The target is an ACT domain-containing protein from Pseudomonadota.

Target sequence: MTVAIKALDQLISSMQPELQPEVYVYCVWPLNKSWHGPLPLATFREKEGLTLVLTEPQAKDYQLDVLFRARWISLTVHSALEAVGLTAAFAQALADAGLSCNVFAGAYHDHLLVPVDQAEAAMQVLAQLQQSKQHHRQKG

Starting nanobody (VHH) binder, numbered sequentially along the chain: QLQLVESGGGLVQAGGSLRLSCTASGSTGAMGWFRQGPGKEREFVAVISADGRKTYYVDSVKGRFTISRDNAKNTLYLQMNSLKSEDTAVYYCAAGEPGRLRYDYWGKGTRVTVSS

Predicted structure:
């Protein structure tokens, strides 16, 4: 066990996944046009266009083609952007359960966007991962 | 191309038990049980990892349902104990190919009816 592995166990045991209530969708906006709609949950600029992650009603209001429907899970643990292994740990746990995810690393937290029909299963996977690392803590 | 066939559904009184089975025509990755009750959307019930070591359940069935698999027989099981009327649903087996992060294959379902 290295020091980095022990710090990782602490990050995992401290993460508290929270499932947000809205359905989010992935859309693409042309790079040659400015986006003037609501502030997206996330954006990413690619060669093919600007990815916009919006709530489902927002995308409908702007008549955007929906590429993917998701639920947002926020990991409330405060993780550094340089943290080693946290993304790998929860991605592996989800993969073991046959679940996919799309990860966004925020300045303070990691976030997951998972298929709508997998969201409840993903929450159970993450909760069980968190609990698997909690049993050695809390010695007063 | 992967085929999944469920069995074991039926009519049972509240408090009773049923065991569902699902036989796959070939090797699978993770597998799971999902259900759709009357007038409801399909919901996750339980999933199990490809090697069978990790299991996950929706909160409403924890302690009552047990998912398991026998990879030698390509068969998935759901032992359902202490059945309640709200467990009434069509139960679907789902699987992905090994190494895939999707449940692309679904059975046609087996009906479970729990009478009060």
């Amino acid at each position: 066990m290295t020091v980095a592995i022990k710090a990782l166990d602490q990050l995992i045991s401290s993460m508290q996944p929270e499932l947000q209530p809205e359905v989010y969708v992935y859309c693409v906006w042309p790079l040659n046009k400015s986006w003037h709609g609501p502030l997206p949950l996330a954006t990413f600029r690619e060669k093919e266009g600007l990815t916009l992650v919006l709530t489902e009603p927002q995308a409908k209001d702007y008549q955007l083609d929906v590429l993917f429907r998701a639920r947002w899970i926020s990991l409330t643990v405060h993780s550094a952007l340089e943290a080693v292994g946290l993304t790998a740990a929860f991605a592996q746990a989800l993969a073991d359960a046959g679940l996919s995810c799309n990860v966004f690393a925020g300045a303070y937290h990691d976030h997951l966007l998972v298929p709508v029909d997998q969201a409840e299963a993903a929450m159970q996977v993450l909760a069980q991962l968190q609990q698997s690392k909690q049993h050695h803590r809390q010695k007063g | 191309q992967l085929q999944l066939v469920e069995s074991g559904g039926g009519l049972v009184q509240a408090g009773g038990s049923l065991r569902l089975s699902c036989t796959a025509s070939g090797s699978t990755g993770a597998m799971g049980w999902f259900r759709q009750g009357p007038g409801k959307e399909r919901e996750f019930v339980a999933v199990i990892s490809a090697d069978g070591r990790k299991t996950y359940y929706v909160d409403s069935v924890k302690g009552r349902f047990t998912i398991s698999r026998d990879n030698a027989k390509n068969t998935l099981y759901l032992q359902m104990n202490s059945l309640k009327s709200e467990d009434t649903a069509v139960y679907y087996c789902a699987a992905g190919e090994p190494g895939r992060l999707r449940y692309d294959y679904w059975g046609k379902g087996t009906r479970v009816t729990v009478s009060s």

All structures and binding outcomes here are computed predictions, and none has been checked by experiment.

## Mutant 1

Problem: What does Y103K, in the binder's CDR3 loop, do to the starting design?

Solution: It is predicted to diminish binding. Binder Tyr103 hydrogen-bonds to the backbone of target Ala97 and rests against target Gly98, whereas the lysine mutant cannot be placed reliably. A flexible, charged chain probably covers this stretch less well than a flat ring. The starting design remains the template, the best design so far.

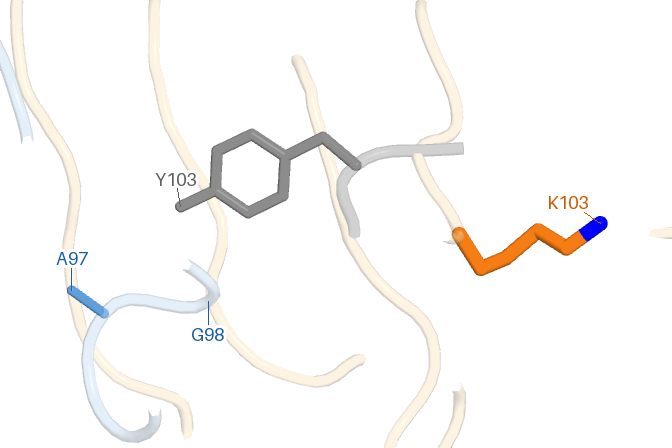
Y103K laid onto the template's pose near target Ala97 and Gly98, with the old side chain gray, the new one orange and target residues blue. Dashes in these pictures mark polar contacts in a single prediction; only those that persist from model to model count as bonds in the text.

## Mutant 2

Problem: How does S49R/Y103F, which alters CDR2 and CDR3, compare with the template?

Solution: The pair is expected to diminish binding. Binder Ser49 only grazes target Asp96, and arginine is much larger, while phenylalanine keeps the ring of binder Tyr103 but lacks its hydrogen-bonding hydroxyl. No dependable pose results, and either substitution could be responsible.

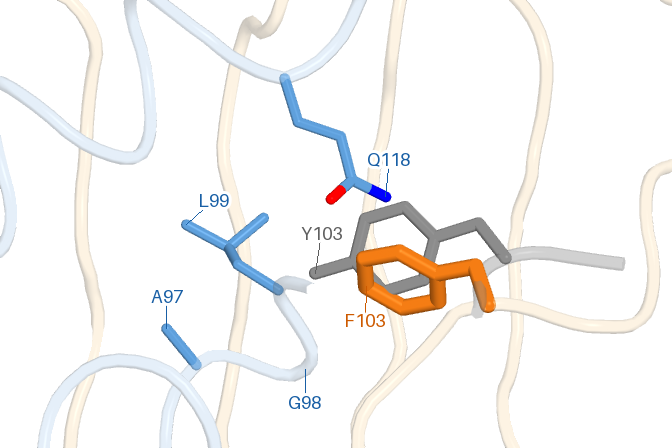
Y103F beside target Ala97, Gly98, Leu99 and Gln118.

## Mutant 3

Problem: What follows from T55L/L101I, which places branched hydrocarbon side chains in CDR2 and CDR3?

Solution: Predicted binding is essentially unchanged, and the template stays. Binder residue 55 hydrogen-bonds to target Gln128 through its backbone, which leucine does as threonine did. Binder Leu101 touches target Ala95 and Ser100, while isoleucine keeps only the Ala95 contact, at no evident net cost.

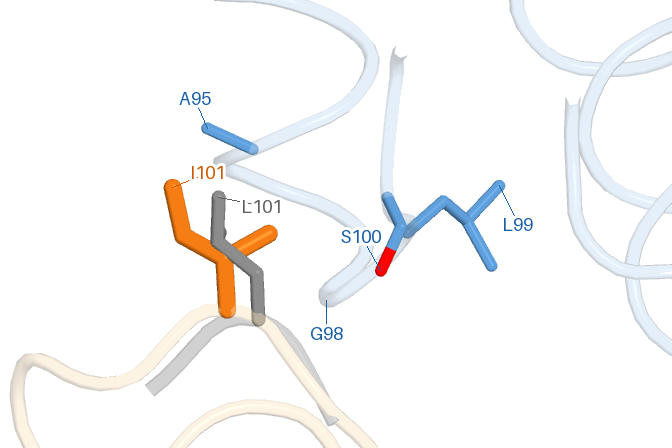
L101I near target Ala95, Gly98, Leu99 and Ser100.

## Mutant 4

Problem: S49Y/Y56N adds a ring in CDR2 and removes one at that loop's far edge. What is the effect?

Solution: This mutant is predicted to diminish binding. Binder Tyr56 lies against target Ala97, Gln124, Val125 and Gln128, a patch that asparagine is probably too small to span. Tyrosine in place of binder Ser49 might also crowd target Asp96, but no trustworthy pose is available to show this.

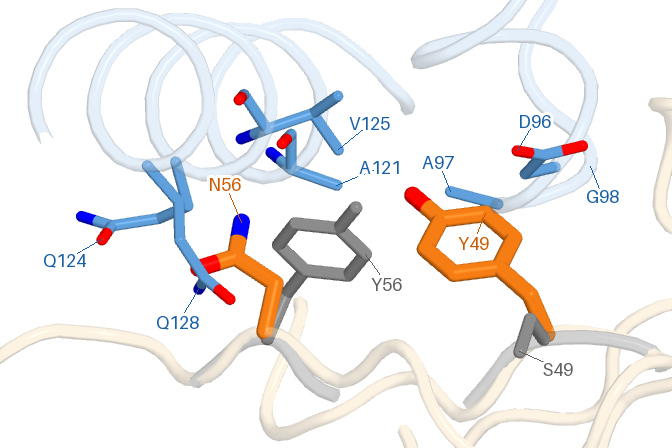
S49Y/Y56N laid onto the template's pose, with target Asp96, Ala97, Gln124, Val125 and Gln128.

## Mutant 5

Problem: What happens when L101T/R102G shortens two neighboring CDR3 side chains?

Solution: The pair is predicted to boost binding greatly, and this mutant becomes the template. Where leucine touched target Ala95 and Ser100, binder Thr101 also reaches Gly98 and Leu99 and hydrogen-bonds to Ser100. Binder Arg102 merely brushed target Gly98, but Gly102 forms a backbone-to-backbone hydrogen bond with it. The smaller residues plausibly let the two loops lie closer, though their contributions cannot be separated.

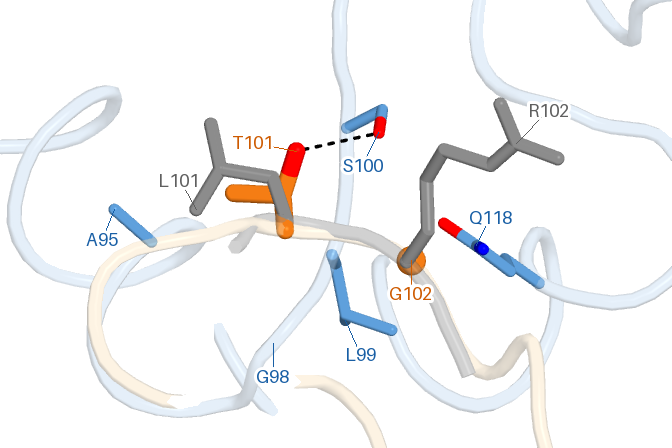
L101T/R102G with target Ala95, Gly98, Leu99 and Ser100.

## Mutant 6

Problem: How does the new template respond to S49K alone?

Solution: Lysine is expected to diminish binding sharply. Its charge might seem suited to target Asp96, which binder Ser49 lightly touches, yet the complex no longer models convincingly. A long, positive side chain appears to fit this position poorly.

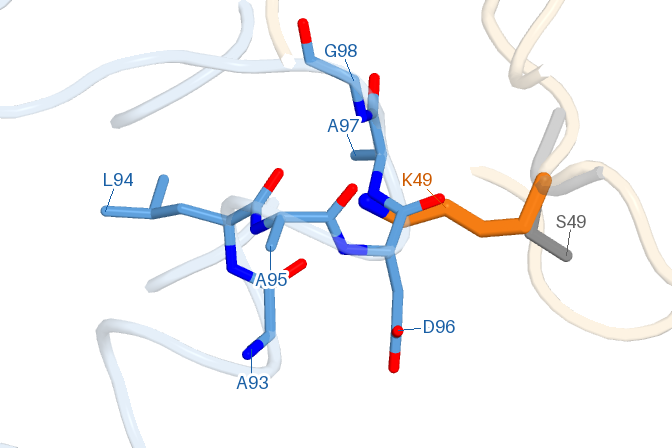
S49K laid onto the template's pose beside target residues Ala93 through Gly98.

## Mutant 7

Problem: What comes of introducing two opposite charges with S49D/Y56K?

Solution: Together they are predicted to diminish binding severely. Aspartate at binder position 49 may repel target Asp96, and lysine removes the broad ring that binder Tyr56 lays across the target's helices. Both explanations are inferences, since the mutant has no reliable pose.

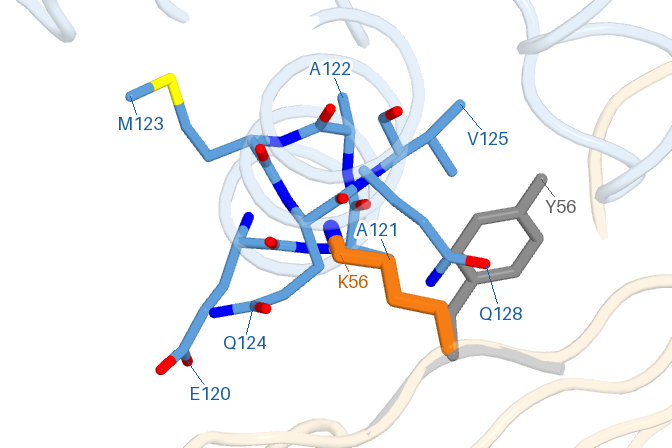
Y56K laid onto the template's pose near target Ala121, Gln124, Val125 and Gln128.

## Mutant 8

Problem: How does T55N/Y56R, at the end of CDR2, fare?

Solution: It greatly diminishes predicted binding and leaves the binder's placement uncertain. Asparagine could in principle keep the backbone hydrogen bond from binder Thr55 to target Gln128. Suspicion therefore falls more on replacing binder Tyr56 with a charge near nonpolar target Ala97 and Val125, although that substitution is not tested alone.

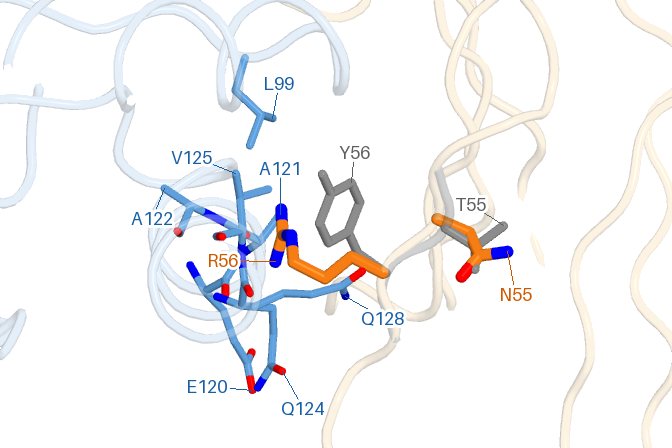
T55N/Y56R laid onto the template's pose, with target Ala121, Gln124, Val125 and Gln128.

## Mutant 9

Problem: Within CDR2, S49T/K54A adds a methyl group and removes a positive charge. What results?

Solution: The combination is predicted to boost binding and is carried forward in the template. Binder Thr49 sits against target Asp96, which serine hardly reached. Binder Lys54 formed a salt bridge with that aspartate, while Ala54 makes no lasting contact. Closer packing may outweigh the lost charge pair, but neither substitution can be credited alone.

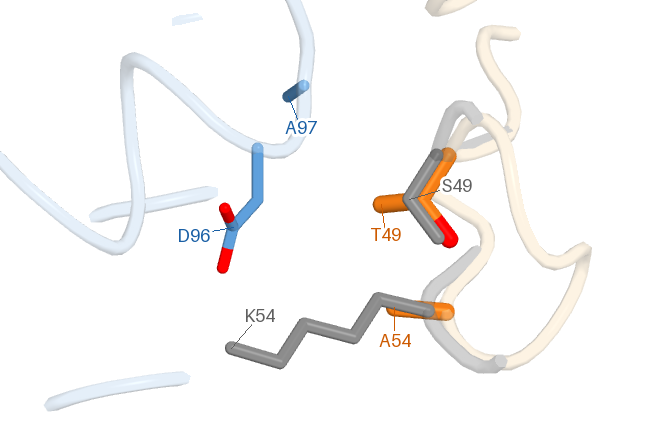
S49T/K54A beside target Asp96 and Ala97.

## Mutant 10

Problem: What does T101S/Y103D in CDR3 do to this template?

Solution: It is expected to diminish binding strongly, and no credible pose emerges. In this template binder Thr101 contacts target Ala95 and Leu99, packing that may depend on the methyl group serine lacks. Aspartate removes the binder Tyr103 ring from target Gly98 and is probably too short to keep the hydrogen bond to target Ala97.

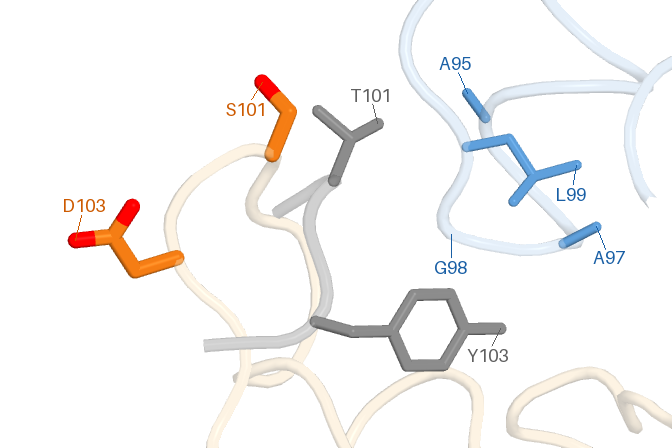
T101S/Y103D laid onto the template's pose near target Ala95, Ala97, Gly98 and Leu99.

## Mutant 11

Problem: How do the same two positions respond to T101I/Y103S?

Solution: These substitutions also diminish predicted binding by a wide margin. Isoleucine retains the branching of binder Thr101 but loses its hydroxyl. Serine offers a hydroxyl, as binder Tyr103 does, but no ring to carry it toward target Ala97 or cover Gly98. The pose is uncertain, and both losses may matter.

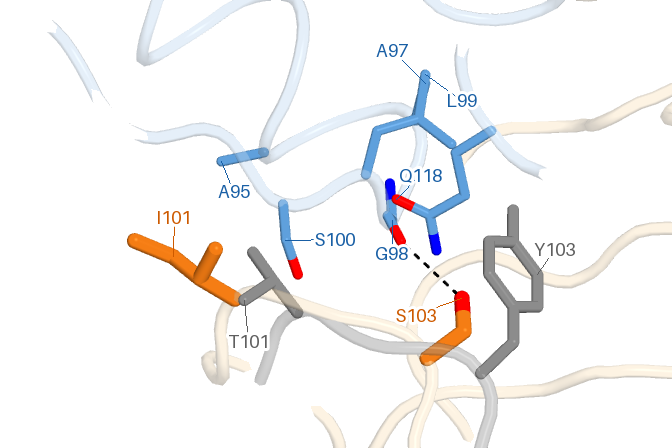
T101I/Y103S with target Ala95 and Ala97 through Ser100.

## Mutant 12

Problem: What is the effect of exchanging two binder threonines for larger residues in T49R/T101H?

Solution: The exchange is predicted to diminish binding greatly. Binder Arg49 keeps the contact with target Asp96 and adds a salt bridge, while binder His101 retains target Ala95 but loses Leu99. Histidine may fit the target loop poorly, or arginine may be costly to accommodate. Either way, the new salt bridge does not make up the difference.

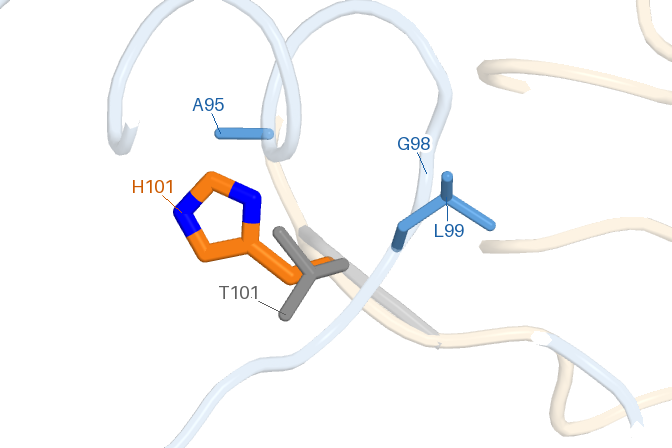
T101H near target Ala95, Gly98 and Leu99.

## Mutant 13

Problem: R53A/T101P trims a CDR2 side chain and puts proline in CDR3. How does it compare?

Solution: Computed binding stays about level, so the template is retained. Neither arginine nor alanine at binder position 53 has a stable target contact. Binder Pro101 keeps target Ala95 and trades Leu99 for Gly98, suggesting that another compact residue can serve here even without a hydroxyl.

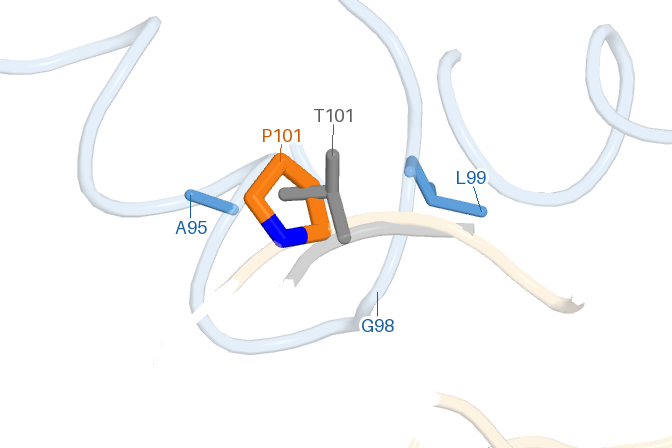
T101P beside target Ala95, Gly98 and Leu99.

## Mutant 14

Problem: What happens when Y56M/Y103L replaces two binder tyrosines with nonaromatic, hydrophobic residues?

Solution: This is expected to diminish binding severely, with no well-defined complex. Methionine lacks the flat face that binder Tyr56 presents to target Ala97, Gln124, Val125 and Gln128. Leucine's side chain cannot hydrogen-bond to the Ala97 backbone in place of binder Tyr103. Hydrophobicity alone seems insufficient at one or both positions.

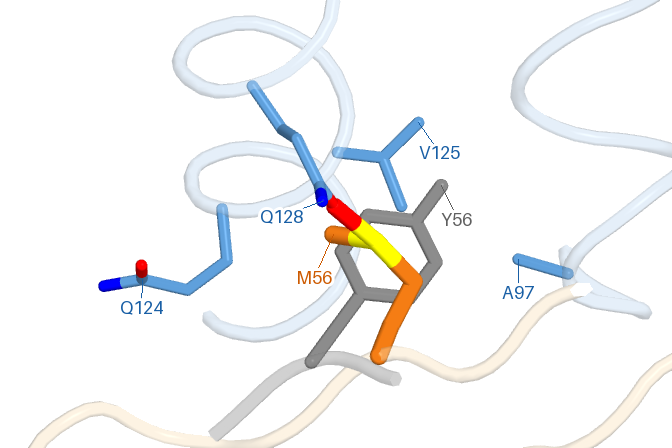
Y56M with target Ala97, Gln124, Val125 and Gln128.

## Mutant 15

Problem: What does G96T, near the start of the binder's CDR3, do?

Solution: Threonine is predicted to boost binding, and it joins the template. Binder Gly96 had no consistent target contact, whereas Thr96 rests on target Gly98. In this model binder Thr101 also regains its contact with Gly98 and its hydrogen bond to target Ser100. The added side chain may both fill a gap and steady CDR3.

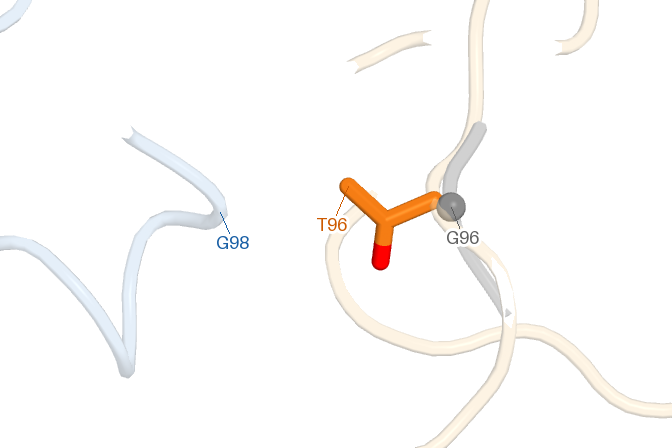
G96T beside target Gly98.

## Mutant 16

Problem: How does the template take T55S/Y56L, which shrinks two adjacent side chains?

Solution: The pair sharply diminishes modelled binding. Binder Ser55 loses the backbone hydrogen bond and only skims target Gln128, while binder Leu56 keeps just target Val125 from the tyrosine's patch. Binder Thr101 also loses target Leu99. Elsewhere, binder Glu41 and Arg42 gain salt bridges to target Arg69 and Asp117, respectively, and the binder Gly102 backbone gains a hydrogen bond to target Ser100. This suggests a shifted binder whose new contacts do not compensate.

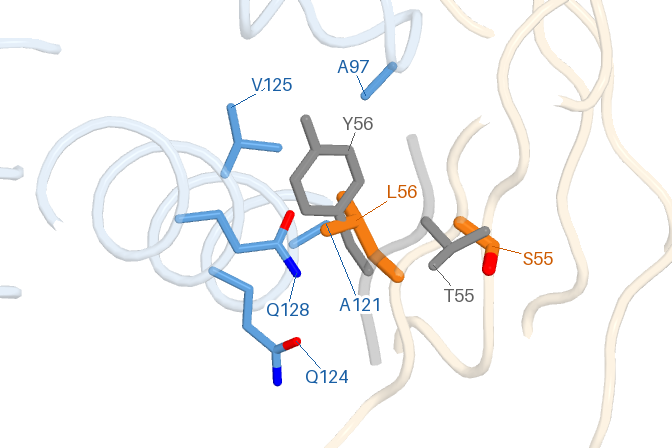
T55S/Y56L near target Ala97, Ala121, Gln124, Val125 and Gln128.

## Mutant 17

Problem: What follows from enlarging side chains in CDR1 and CDR3 with A30I/T101Y?

Solution: The mutant is predicted to diminish binding greatly. Binder Ala30 touches target Ala97, and binder Thr101 nestles against target Ala95, Gly98 and Leu99 while hydrogen-bonding to Ser100. Extra bulk at either site could hold the surfaces apart, though there is no reliable pose to confirm it.

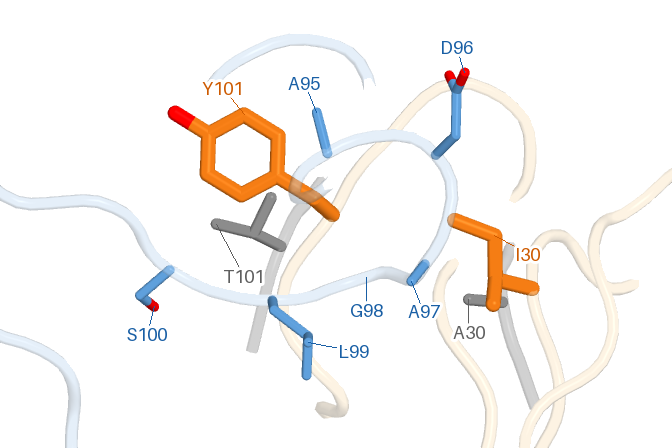
A30I/T101Y with target residues Ala95 through Ser100.

## Mutant 18

Problem: What about A30M/T101V at the same positions?

Solution: This pair, too, is expected to diminish binding strongly, and its placement is unresolved. Valine matches the shape of binder Thr101 but has no hydroxyl to offer target Ser100. Since proline is tolerated there in an earlier template, crowding of target Ala97 by binder Met30 is a plausible contributor, though unproven.

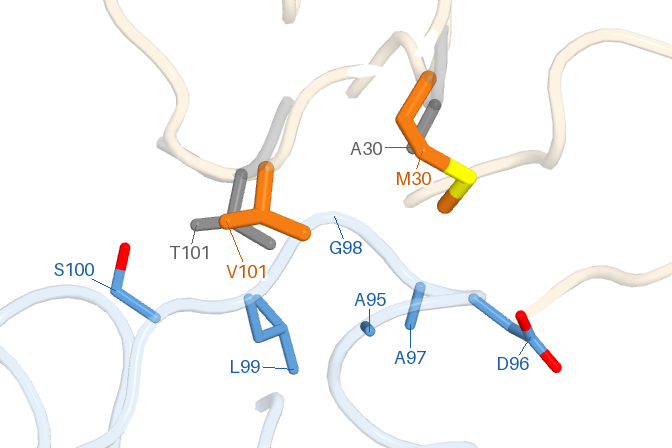
A30M/T101V with target residues Ala95 through Ser100.

## The resulting design

The best design overall is mutant 15, which carries S49T/K54A/G96T/L101T/R102G. Its interface is modelled with confidence, and together these substitutions are predicted to boost binding greatly over the start.

Final sequence: QLQLVESGGGLVQAGGSLRLSCTASGSTGAMGWFRQGPGKEREFVAVITADGRATYYVDSVKGRFTISRDNAKNTLYLQMNSLKSEDTAVYYCAATEPGRTGYDYWGKGTRVTVSS

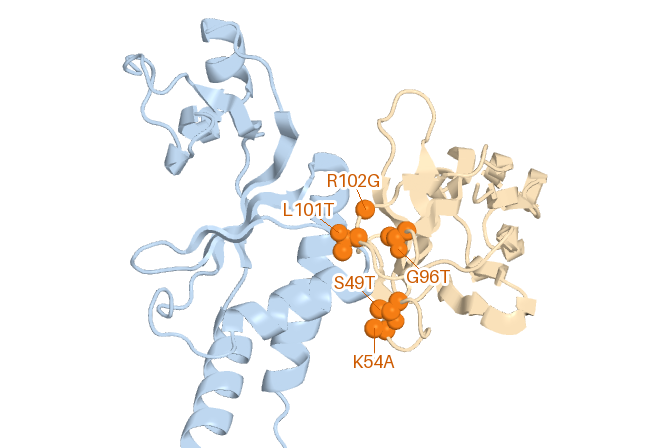
The whole final complex, with the target pale blue, the binder pale orange and side chains that differ from the start as orange spheres.

## What this target wants

The predictions favor a close fit along target residues Ala95 to Ser100. On the binder, that means a compact residue at 101, threonine or possibly proline, beside a Gly102 that pairs its backbone with target Gly98. Binder Thr96 and Tyr103 cover the same glycine, with the tyrosine also hydrogen-bonding to the backbone of target Ala97. Small binder residues, Ala30 and Thr49, meet target Ala97 and Asp96, respectively.

Along the target helix bearing Gln124, Val125 and Gln128, the favored designs keep the broad ring of binder Tyr56 and the backbone hydrogen bond from position 55. Binder Phe44, Asp59 and Lys62 also engage this helix, though none is varied.

The predictions argue against replacing binder Tyr56 or Tyr103, placing long or charged residues at 49, and adding bulk at 30 or aromatic rings at 101, with the caution that much of this evidence comes from paired substitutions. Overall, they favor snug packing and backbone hydrogen bonds over added salt bridges.